# Side-chain swaps in a minibinder against an NTF2 family protein

The surface this binder covers has two parts: a largely hydrophobic patch built from helices and a loop, and a more polar stretch where another loop runs into a strand. It belongs to a nuclear transport factor 2 (NTF2) family protein from Bacillaceae, and the binder is a helical minibinder of 67 residues.

Target sequence: MSNLRVEHAKSWFHDVFGSGDLDRLDEIAIAEVKIETAGRHLVGKQEFIGFLEWYRSTFTDSQWELHDIITGDGKVVIRYTGTSIYAGGWLDLPAREEPVKETGVLIFAYNRDLISKVWCELSDLEVYSDLGGLAHMKNAES

Starting binder: MSRREEAYQRLLEKVRESGEEDALENAEKVKGAKSDEEYISHLLKALFATDDPEVQKEIIKVVLARE

Here is the predicted structure of the unmutated complex.
């Protein structure tokens, strides 16, 4: 039971985000899955798929390293590092060739071993800053 | 009303017109901010939560506004 939940959480990173595998998403999560990420509350697979497609087109060649995997109280918690190439298009920030690094913690909740909710606490402000967000804001004002 | 407060009220008007509930939730948290860092953090979270270029522009104005 907890092994299956851990397998589903790993597939969230490697198969769903890493490969865009929507058939696997159907296998590991309920239709009404809720995701809290980067200030957004996504409700249901359709809203999540829209976000996923935006993410994968914006941050390409994503590679995920899973560090701590902790289970308890019906949840799986994964601390991770993600590395990708930023292809441009986010908040008018220009693309760049150097990789961008994201770190974070995802918390997965389940309904009968299917993912029902994901809380994403990630380094979104650091990514925005690394991509030149503050300097871009000042230039856009002028 | 200060220039910062005027910009903030224009932002709230624009984000309400956009219908973007997540952006509005984050923008409204600005009122409860206890420091400049919390203030900017809430505005940046609202910026991450909007797809509307007009809301994005208004958020940037508030971030850069002087008292």
């Amino acid at each position: 039971m907890s092994n299956l939940r851990v397998e589903h959480a790993k597939s969230w990173f490697h198969d769903v985000f890493g490969s865009g595998d929507l058939d696997r998403l159907d296998e590991i999560a309920i239709a009404e899955v809720k995701i809290e990420t980067a200030g957004r509350h996504l409700v249901g697979k359709q809203e999540f798929i829209g976000f996923l497609e935006w993410y994968r087109s914006t941050f390409t060649d994503s590679q995920w390293e899973l560090h701590d995997i902790i289970t308890g109280d019906g949840k799986v918690v994964i601390r991770y590092t993600g590395t990708s190439i930023y292809a441009g298009g986010w908040l008018d920030l220009p693309a760049r060739e150097e990789p961008v690094k994201e770190t974070g913690v995802l918390i997965f909740a389940y309904n009968r071993d299917l993912i029902s909710k994901v809380w994403c606490e990630l380094s979104d402000l650091e990514v925005y800053s690394d991509l030149g967000g503050l300097a871009h804001m000042k230039n856009a004002e002028s | 009303m200060s220039r910062r407060e005027e910009a903030y009220q224009r932002l709230l008007e624009k984000v309400r017109e956009s219908g973007e509930e997540d952006a509005l939730e984050n923008a409204e948290k600005v009122k409860g901010a206890k420091s400049d860092e919390e203030y900017i953090s809430h505005l940046l979270k609202a910026l991450f939560a909007t797809d509307d270029p007009e809301v994005q522009k208004e958020i940037i104005k508030v971030v850069l506004a002087r008292e």

All the structures and binding effects here are computed, and none is measured. Each mutant carries one swap and is compared with the working design, meaning the best version so far. A swap carries forward only if it improves on that design.

## 1. Asp22Trp

Asp22, in binder helix 2, rests against target Arg40 and His41 and hydrogen bonds to both the backbone and side chain of His41. In this model, tryptophan appears to leave the binder far worse at binding the target.

The mutant has no reliable docked position. A bulky indole probably cannot replace a small, negatively charged hydrogen-bond acceptor on this polar stretch.

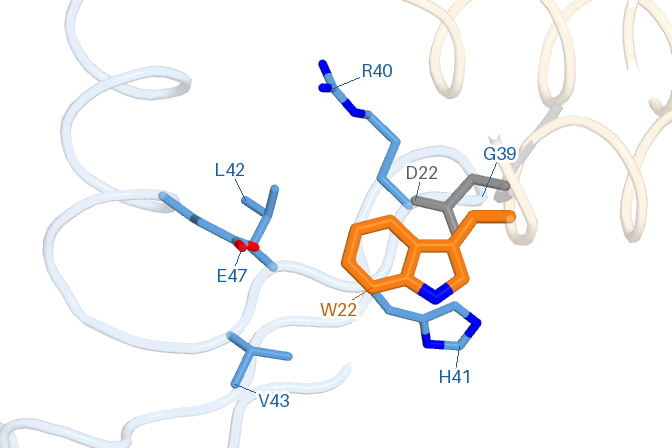
Asp22Trp near target Gly39, Arg40 and His41, with the old side chain gray, the new one orange and target residues blue. Throughout, dashed lines are the polar contacts of just the one model drawn; the discussion ignores those that don't recur across predictions.

## 2. Asp51Gln

Asp51, in the loop after binder helix 3, forms a salt bridge with target Arg40. Here glutamine lowers predicted binding sharply.

Where this mutant would sit is uncertain. Glutamine can hydrogen bond, but it is longer and neutral, so losing the charge pairing is a likely cause.

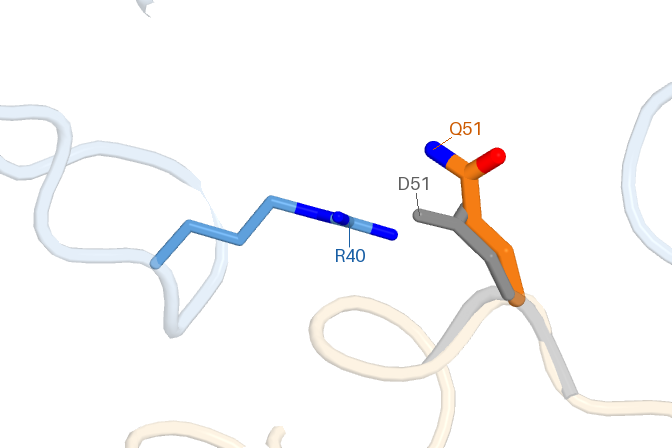
Asp51Gln beside target Arg40, with the mutant laid onto the earlier design's pose.

## 3. Leu47Ile

Leu47, in binder helix 3, lies against target Leu91. For the Leu47Ile variant, the computed strength of binding shrinks drastically.

No convincing complex emerges, even though the residues are isomers. Isoleucine branches closer to the backbone, which may crowd the helix or spoil the fit against Leu91.

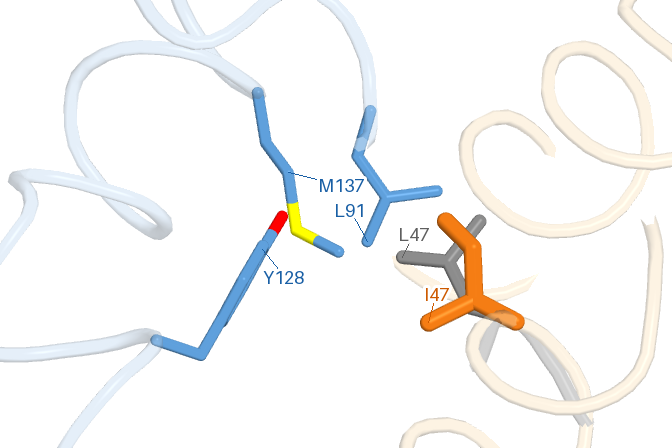
Leu47Ile laid onto the earlier design's pose, with target Leu91, Tyr128 and Met137.

## 4. Leu44Phe

Leu44, also in binder helix 3, touches target Leu125 and Met137. Our model suggests that phenylalanine enhances recognition of the target, and the swap joins the working design.

The ring keeps those contacts and also reaches target Tyr128 and Leu134, probably filling hydrophobic space that leucine leaves open. Elsewhere, binder Glu25 gains a hydrogen bond to target His41, and binder Lys45 meets target Gly39. Asp22 loses its hydrogen bond to the His41 side chain but keeps the one to the backbone.

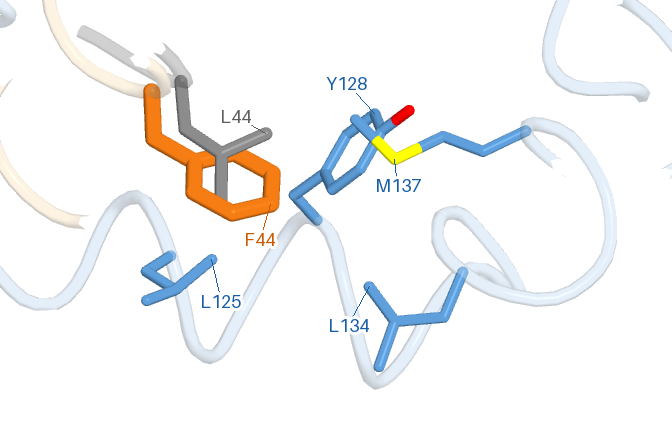
Leu44Phe among target Leu125, Tyr128, Leu134 and Met137.

## 5. Thr50Ser

Thr50, next to Asp51 in the binder loop, only grazes target Arg40. With serine introduced, the predicted affinity for the target rises, so Ser50 carries forward.

Serine's contact is just as faint, so the contacts don't explain the gain. Dropping the methyl while keeping the hydroxyl may let the loop settle more easily.

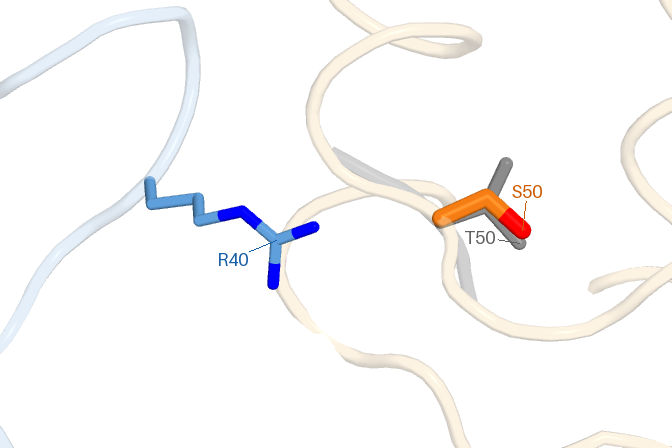
Thr50Ser near target Arg40.

## 6. Lys31Glu

Lys31, in binder helix 2, has no lasting contact with the target. In this model, glutamate appears to leave the binder no better or worse at binding, and Lys31 stays.

Glutamate makes no steady contact either. The position is presumably too far from the target for a charge reversal to matter.

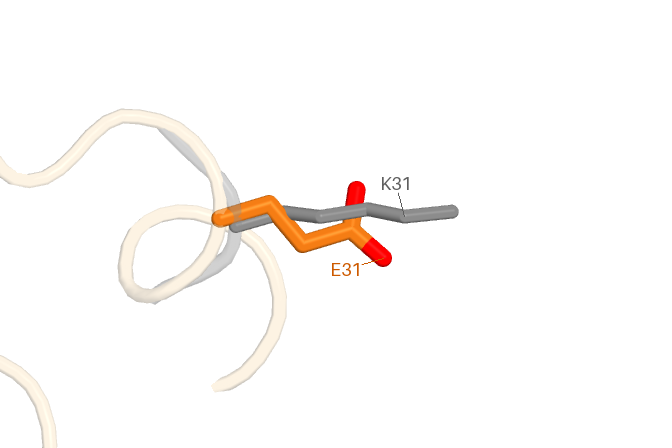
Lys31Glu, with no target residue close enough to draw.

## 7. Asp22Arg

In the working design, Asp22 still sits against target Arg40 and His41 and hydrogen bonds to the His41 backbone. Here arginine lowers modelled binding severely.

The mutant cannot be placed with confidence. As with tryptophan, the carboxylate is gone, and a long positive side chain next to Arg40 could add repulsion.

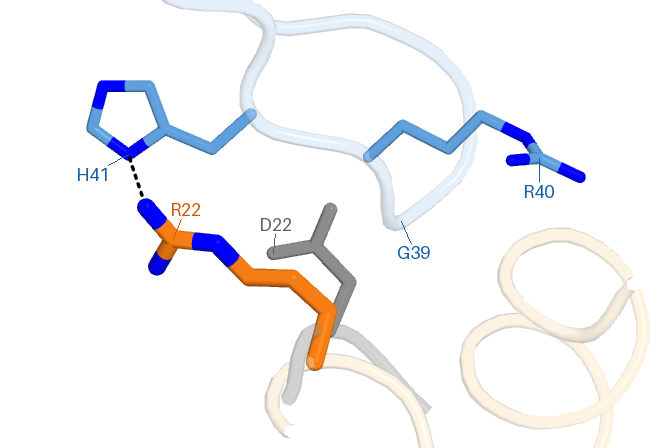
Asp22Arg beside target Gly39, Arg40 and His41.

## 8. Asp22Thr

This swap puts a small, neutral, polar residue in place of Asp22 and its contacts with target Arg40 and His41. For the Asp22Thr variant, the predicted strength of binding shrinks steeply.

Again the docking is unreliable. Threonine is close to aspartate in size, so bulk cannot explain all three results here. The shared loss is the carboxylate, which likely suits both the His41 backbone and the nearby positive charge.

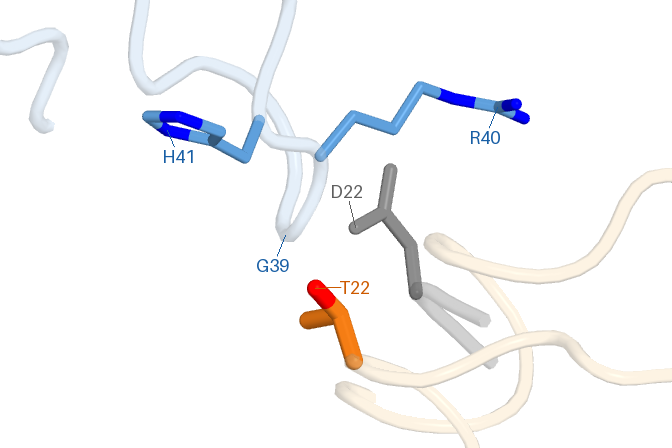
Asp22Thr beside target Gly39, Arg40 and His41.

## 9. Ile60Ala

Ile60, in binder helix 4, leans on target Met137. Our model suggests that alanine enhances recognition of the target, and the working design takes it on.

Ala60 still touches Met137, and binder Leu47 now reaches target Tyr128. The smaller side chain may let the surfaces settle closer together, and alanine's preference for helices could also help.

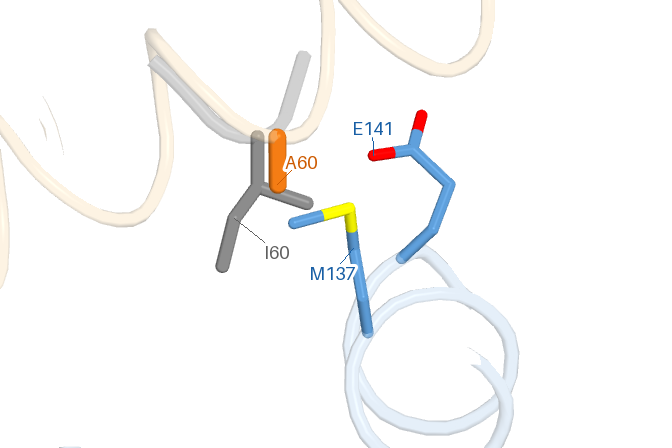
Ile60Ala with target Met137 and Glu141.

## 10. Glu25Asp

Glu25, in binder helix 2, hydrogen bonds to target His41. With aspartate introduced, the computed affinity holds about steady, and Glu25 remains.

The shorter side chain has no persistent contact with the target. That hydrogen bond therefore seems to contribute little, as is common for polar contacts exposed to water.

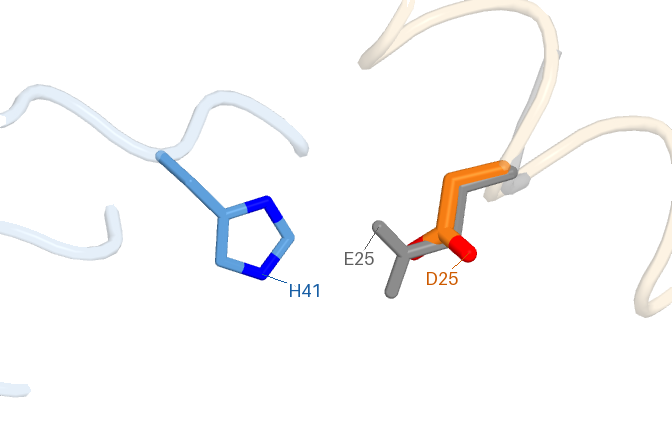
Glu25Asp near target His41.

## 11. Pro53Lys

Pro53, at the start of binder helix 4, makes no regular contact with the target. In this model, lysine appears to leave binding about where it was, so the swap is not adopted.

Lys53 does form a salt bridge with target Asp92. At the interface rim, the cost of shedding water and restraining a flexible side chain may cancel the attraction.

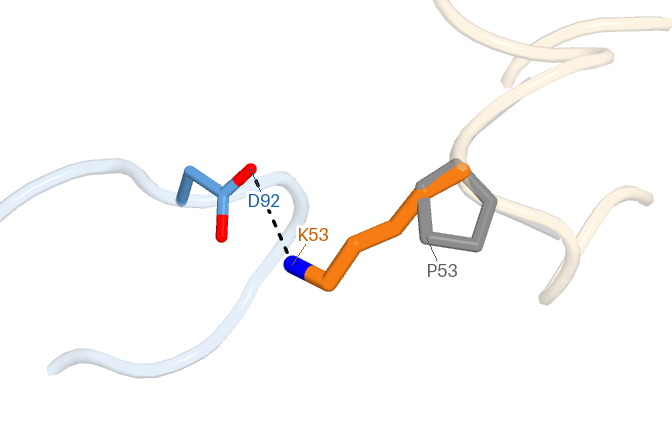
Pro53Lys beside target Asp92.

## 12. Gln56Val

Gln56, in binder helix 4, lies against target Leu91. Here valine lowers predicted binding by a wide margin.

The model finds no dependable arrangement for the pair. Valine might seem a natural partner for leucine, but it is shorter than glutamine, lacks the amide and is less comfortable in a helix. Any of these could matter.

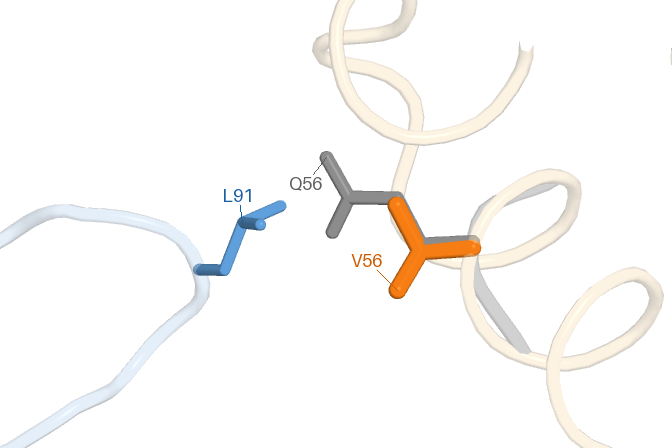
Gln56Val laid onto the earlier design's pose, next to target Leu91.

## 13. Phe44Leu

Binder Phe44 contacts target Leu125, Tyr128, Leu134 and Met137, and this swap restores the original leucine with Ser50 and Ala60 now present. For the Phe44Leu variant, the modelled strength of binding shrinks, so phenylalanine stays.

Leucine holds on to Leu125 alone, and binder Ala49 loses touch with target Gly39. This agrees with mutant 4 and supports the idea that the larger ring fills the patch better.

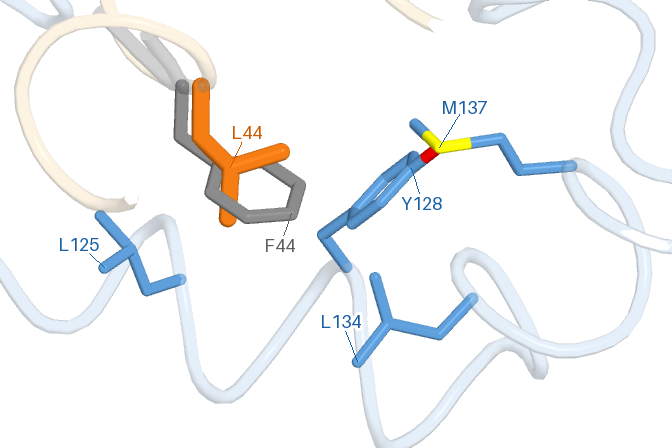
Phe44Leu among target Leu125, Tyr128, Leu134 and Met137.

## 14. Ser41Arg

Ser41, in binder helix 3, has no stable partner on the target. Our model suggests that arginine does not appreciably affect recognition, and Ser41 is retained.

Arg41 reaches target Glu126 and forms a salt bridge. As with Lys53, an added charge pair at the edge seems to bring little net benefit.

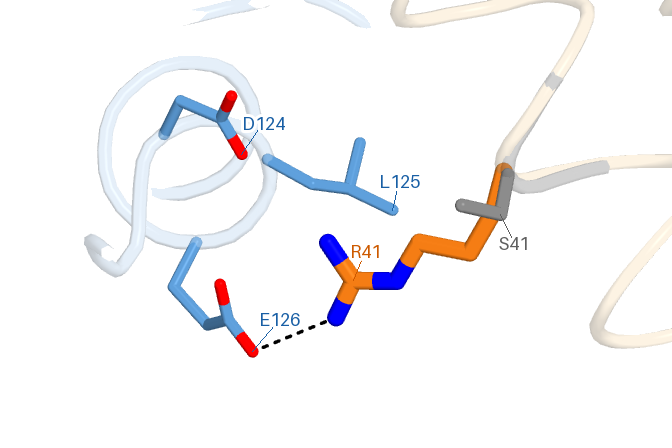
Ser41Arg with target Asp124, Leu125 and Glu126.

## 15. Ser35Thr

Ser35, in the loop before binder helix 3, makes no sustained contact with the target. With threonine introduced, the expected affinity is essentially level, and the working design is unchanged.

Threonine also stays clear of the target, so its extra methyl probably has nothing there to help or hinder.

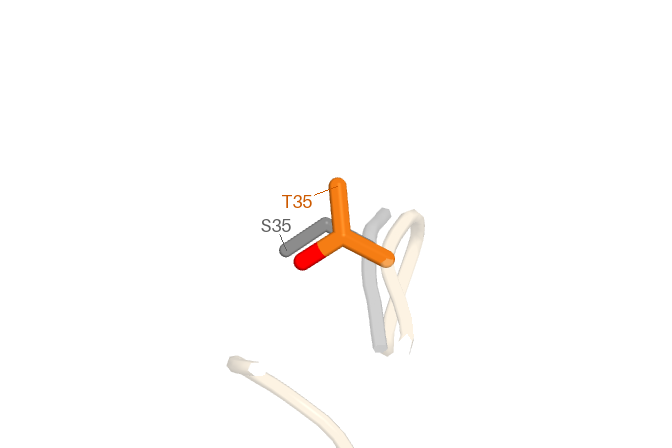
Ser35Thr, with no target residue near enough to show.

## 16. Ser50Ile

Ser50, in the binder loop, just brushes target Arg40. In this model, isoleucine appears to leave the binder much worse at binding the target.

No trustworthy binding geometry is found. The predicted order here is serine, then threonine, then isoleucine, suggesting that the loop wants something small and polar. The effect may come through the positioning of neighboring Asp51, though the contacts don't establish that.

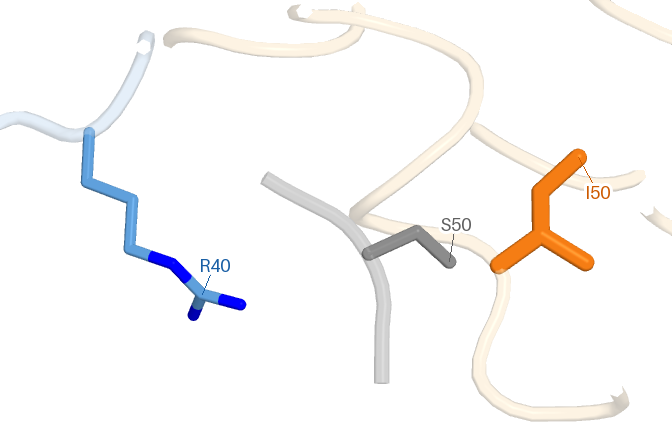
Ser50Ile near target Arg40, with the mutant laid onto the earlier design's pose.

## 17. Phe48Arg

Phe48, in binder helix 3, nestles among target Ala38, Trp90, Leu91, Asp124, Leu125 and Tyr128, while its backbone hydrogen bonds to Arg40. Here arginine lowers computed binding dramatically.

The mutant has no well-defined place on the target. Burying a charge among mostly nonpolar groups is likely too costly, even with Asp124 nearby.

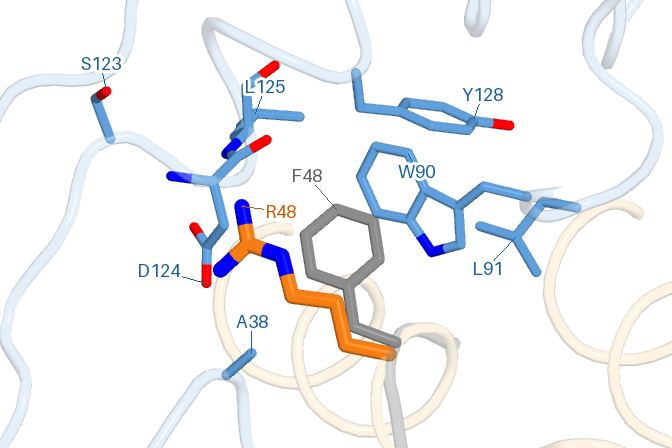
Phe48Arg laid onto the earlier design's pose, with target residues including Trp90, Leu91, Leu125 and Tyr128.

## 18. Phe48Glu

This swap puts the opposite charge at binder Phe48, whose ring sits in the pocket lined by target Trp90, Leu91, Leu125 and Tyr128. For the Phe48Glu variant, the predicted strength of binding shrinks greatly.

The complex is again uncertain. Since both charges fare badly, the likely common cause is trading a well-packed hydrophobic ring for a group that prefers water.

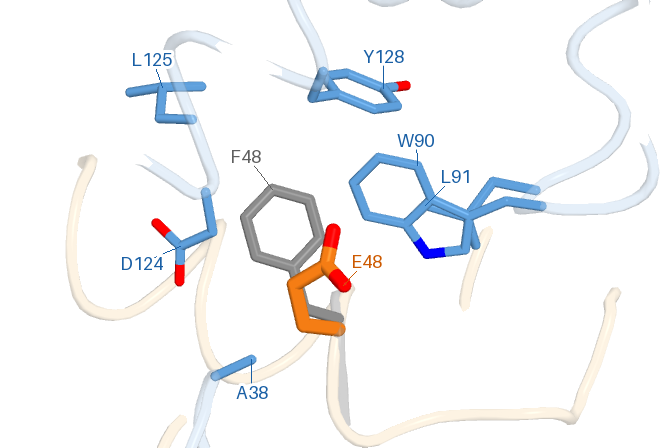
Phe48Glu laid onto the earlier design's pose, with target Ala38, Trp90, Leu91, Asp124, Leu125 and Tyr128.

## 19. Glu67Lys

Glu67, the binder's C-terminal residue, has no consistent contact with the target. Our model suggests that lysine leaves recognition much the same, so Glu67 stays.

Lysine finds no steady partner either, as you might expect for a chain end that is probably exposed to water.

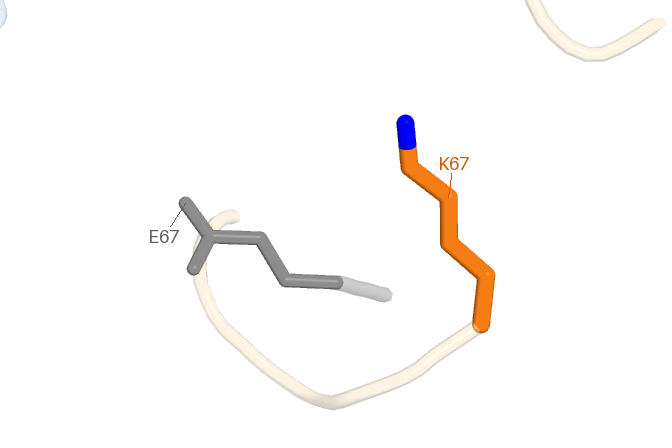
Glu67Lys, with the old binder laid onto the new pose and no target residue close enough to draw.

## What this target wants from a binder

The best design combines Leu44Phe, Thr50Ser and Ile60Ala. It is predicted to bind far better than the starting binder, with a confidently modelled interface.

Final binder: MSRREEAYQRLLEKVRESGEEDALENAEKVKGAKSDEEYISHLFKALFASDDPEVQKEIAKVVLARE

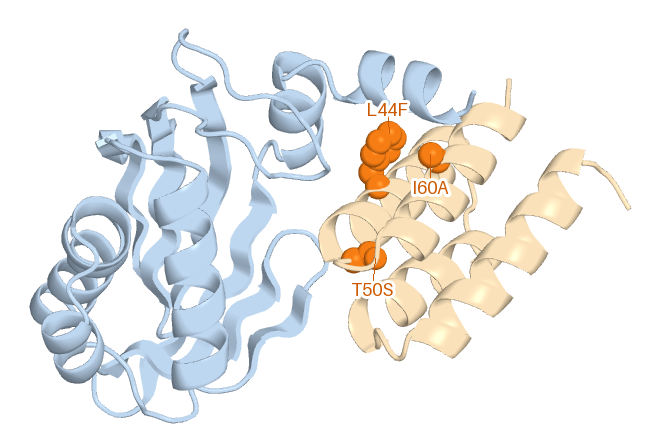
The whole final complex, with the target pale blue, the binder pale orange and the side chains that differ from the start as orange spheres.

On the hydrophobic patch, the predictions favor aromatic rings from binder helix 3: Phe48 against target Trp90, Leu91, Leu125 and Tyr128, and Phe44 against Leu125, Tyr128, Leu134 and Met137. Shape appears to matter around them. Binder Leu47 and Gln56, both touching target Leu91, do much better than the beta-branched replacements tried, and a small alanine at binder position 60 is preferred to isoleucine against target Met137.

On the polar stretch, the predictions favor binder Asp22 at target Arg40 and His41, binder Asp51 paired with Arg40, and a small serine at binder position 50.

They argue against removing either of those aspartates, putting a charge at binder position 48, or adding hydrophobic bulk at 50. Extra rim salt bridges from binder positions 41 and 53 bring no clear predicted gain, and neither do the swaps tried at 25, 31, 35 and 67.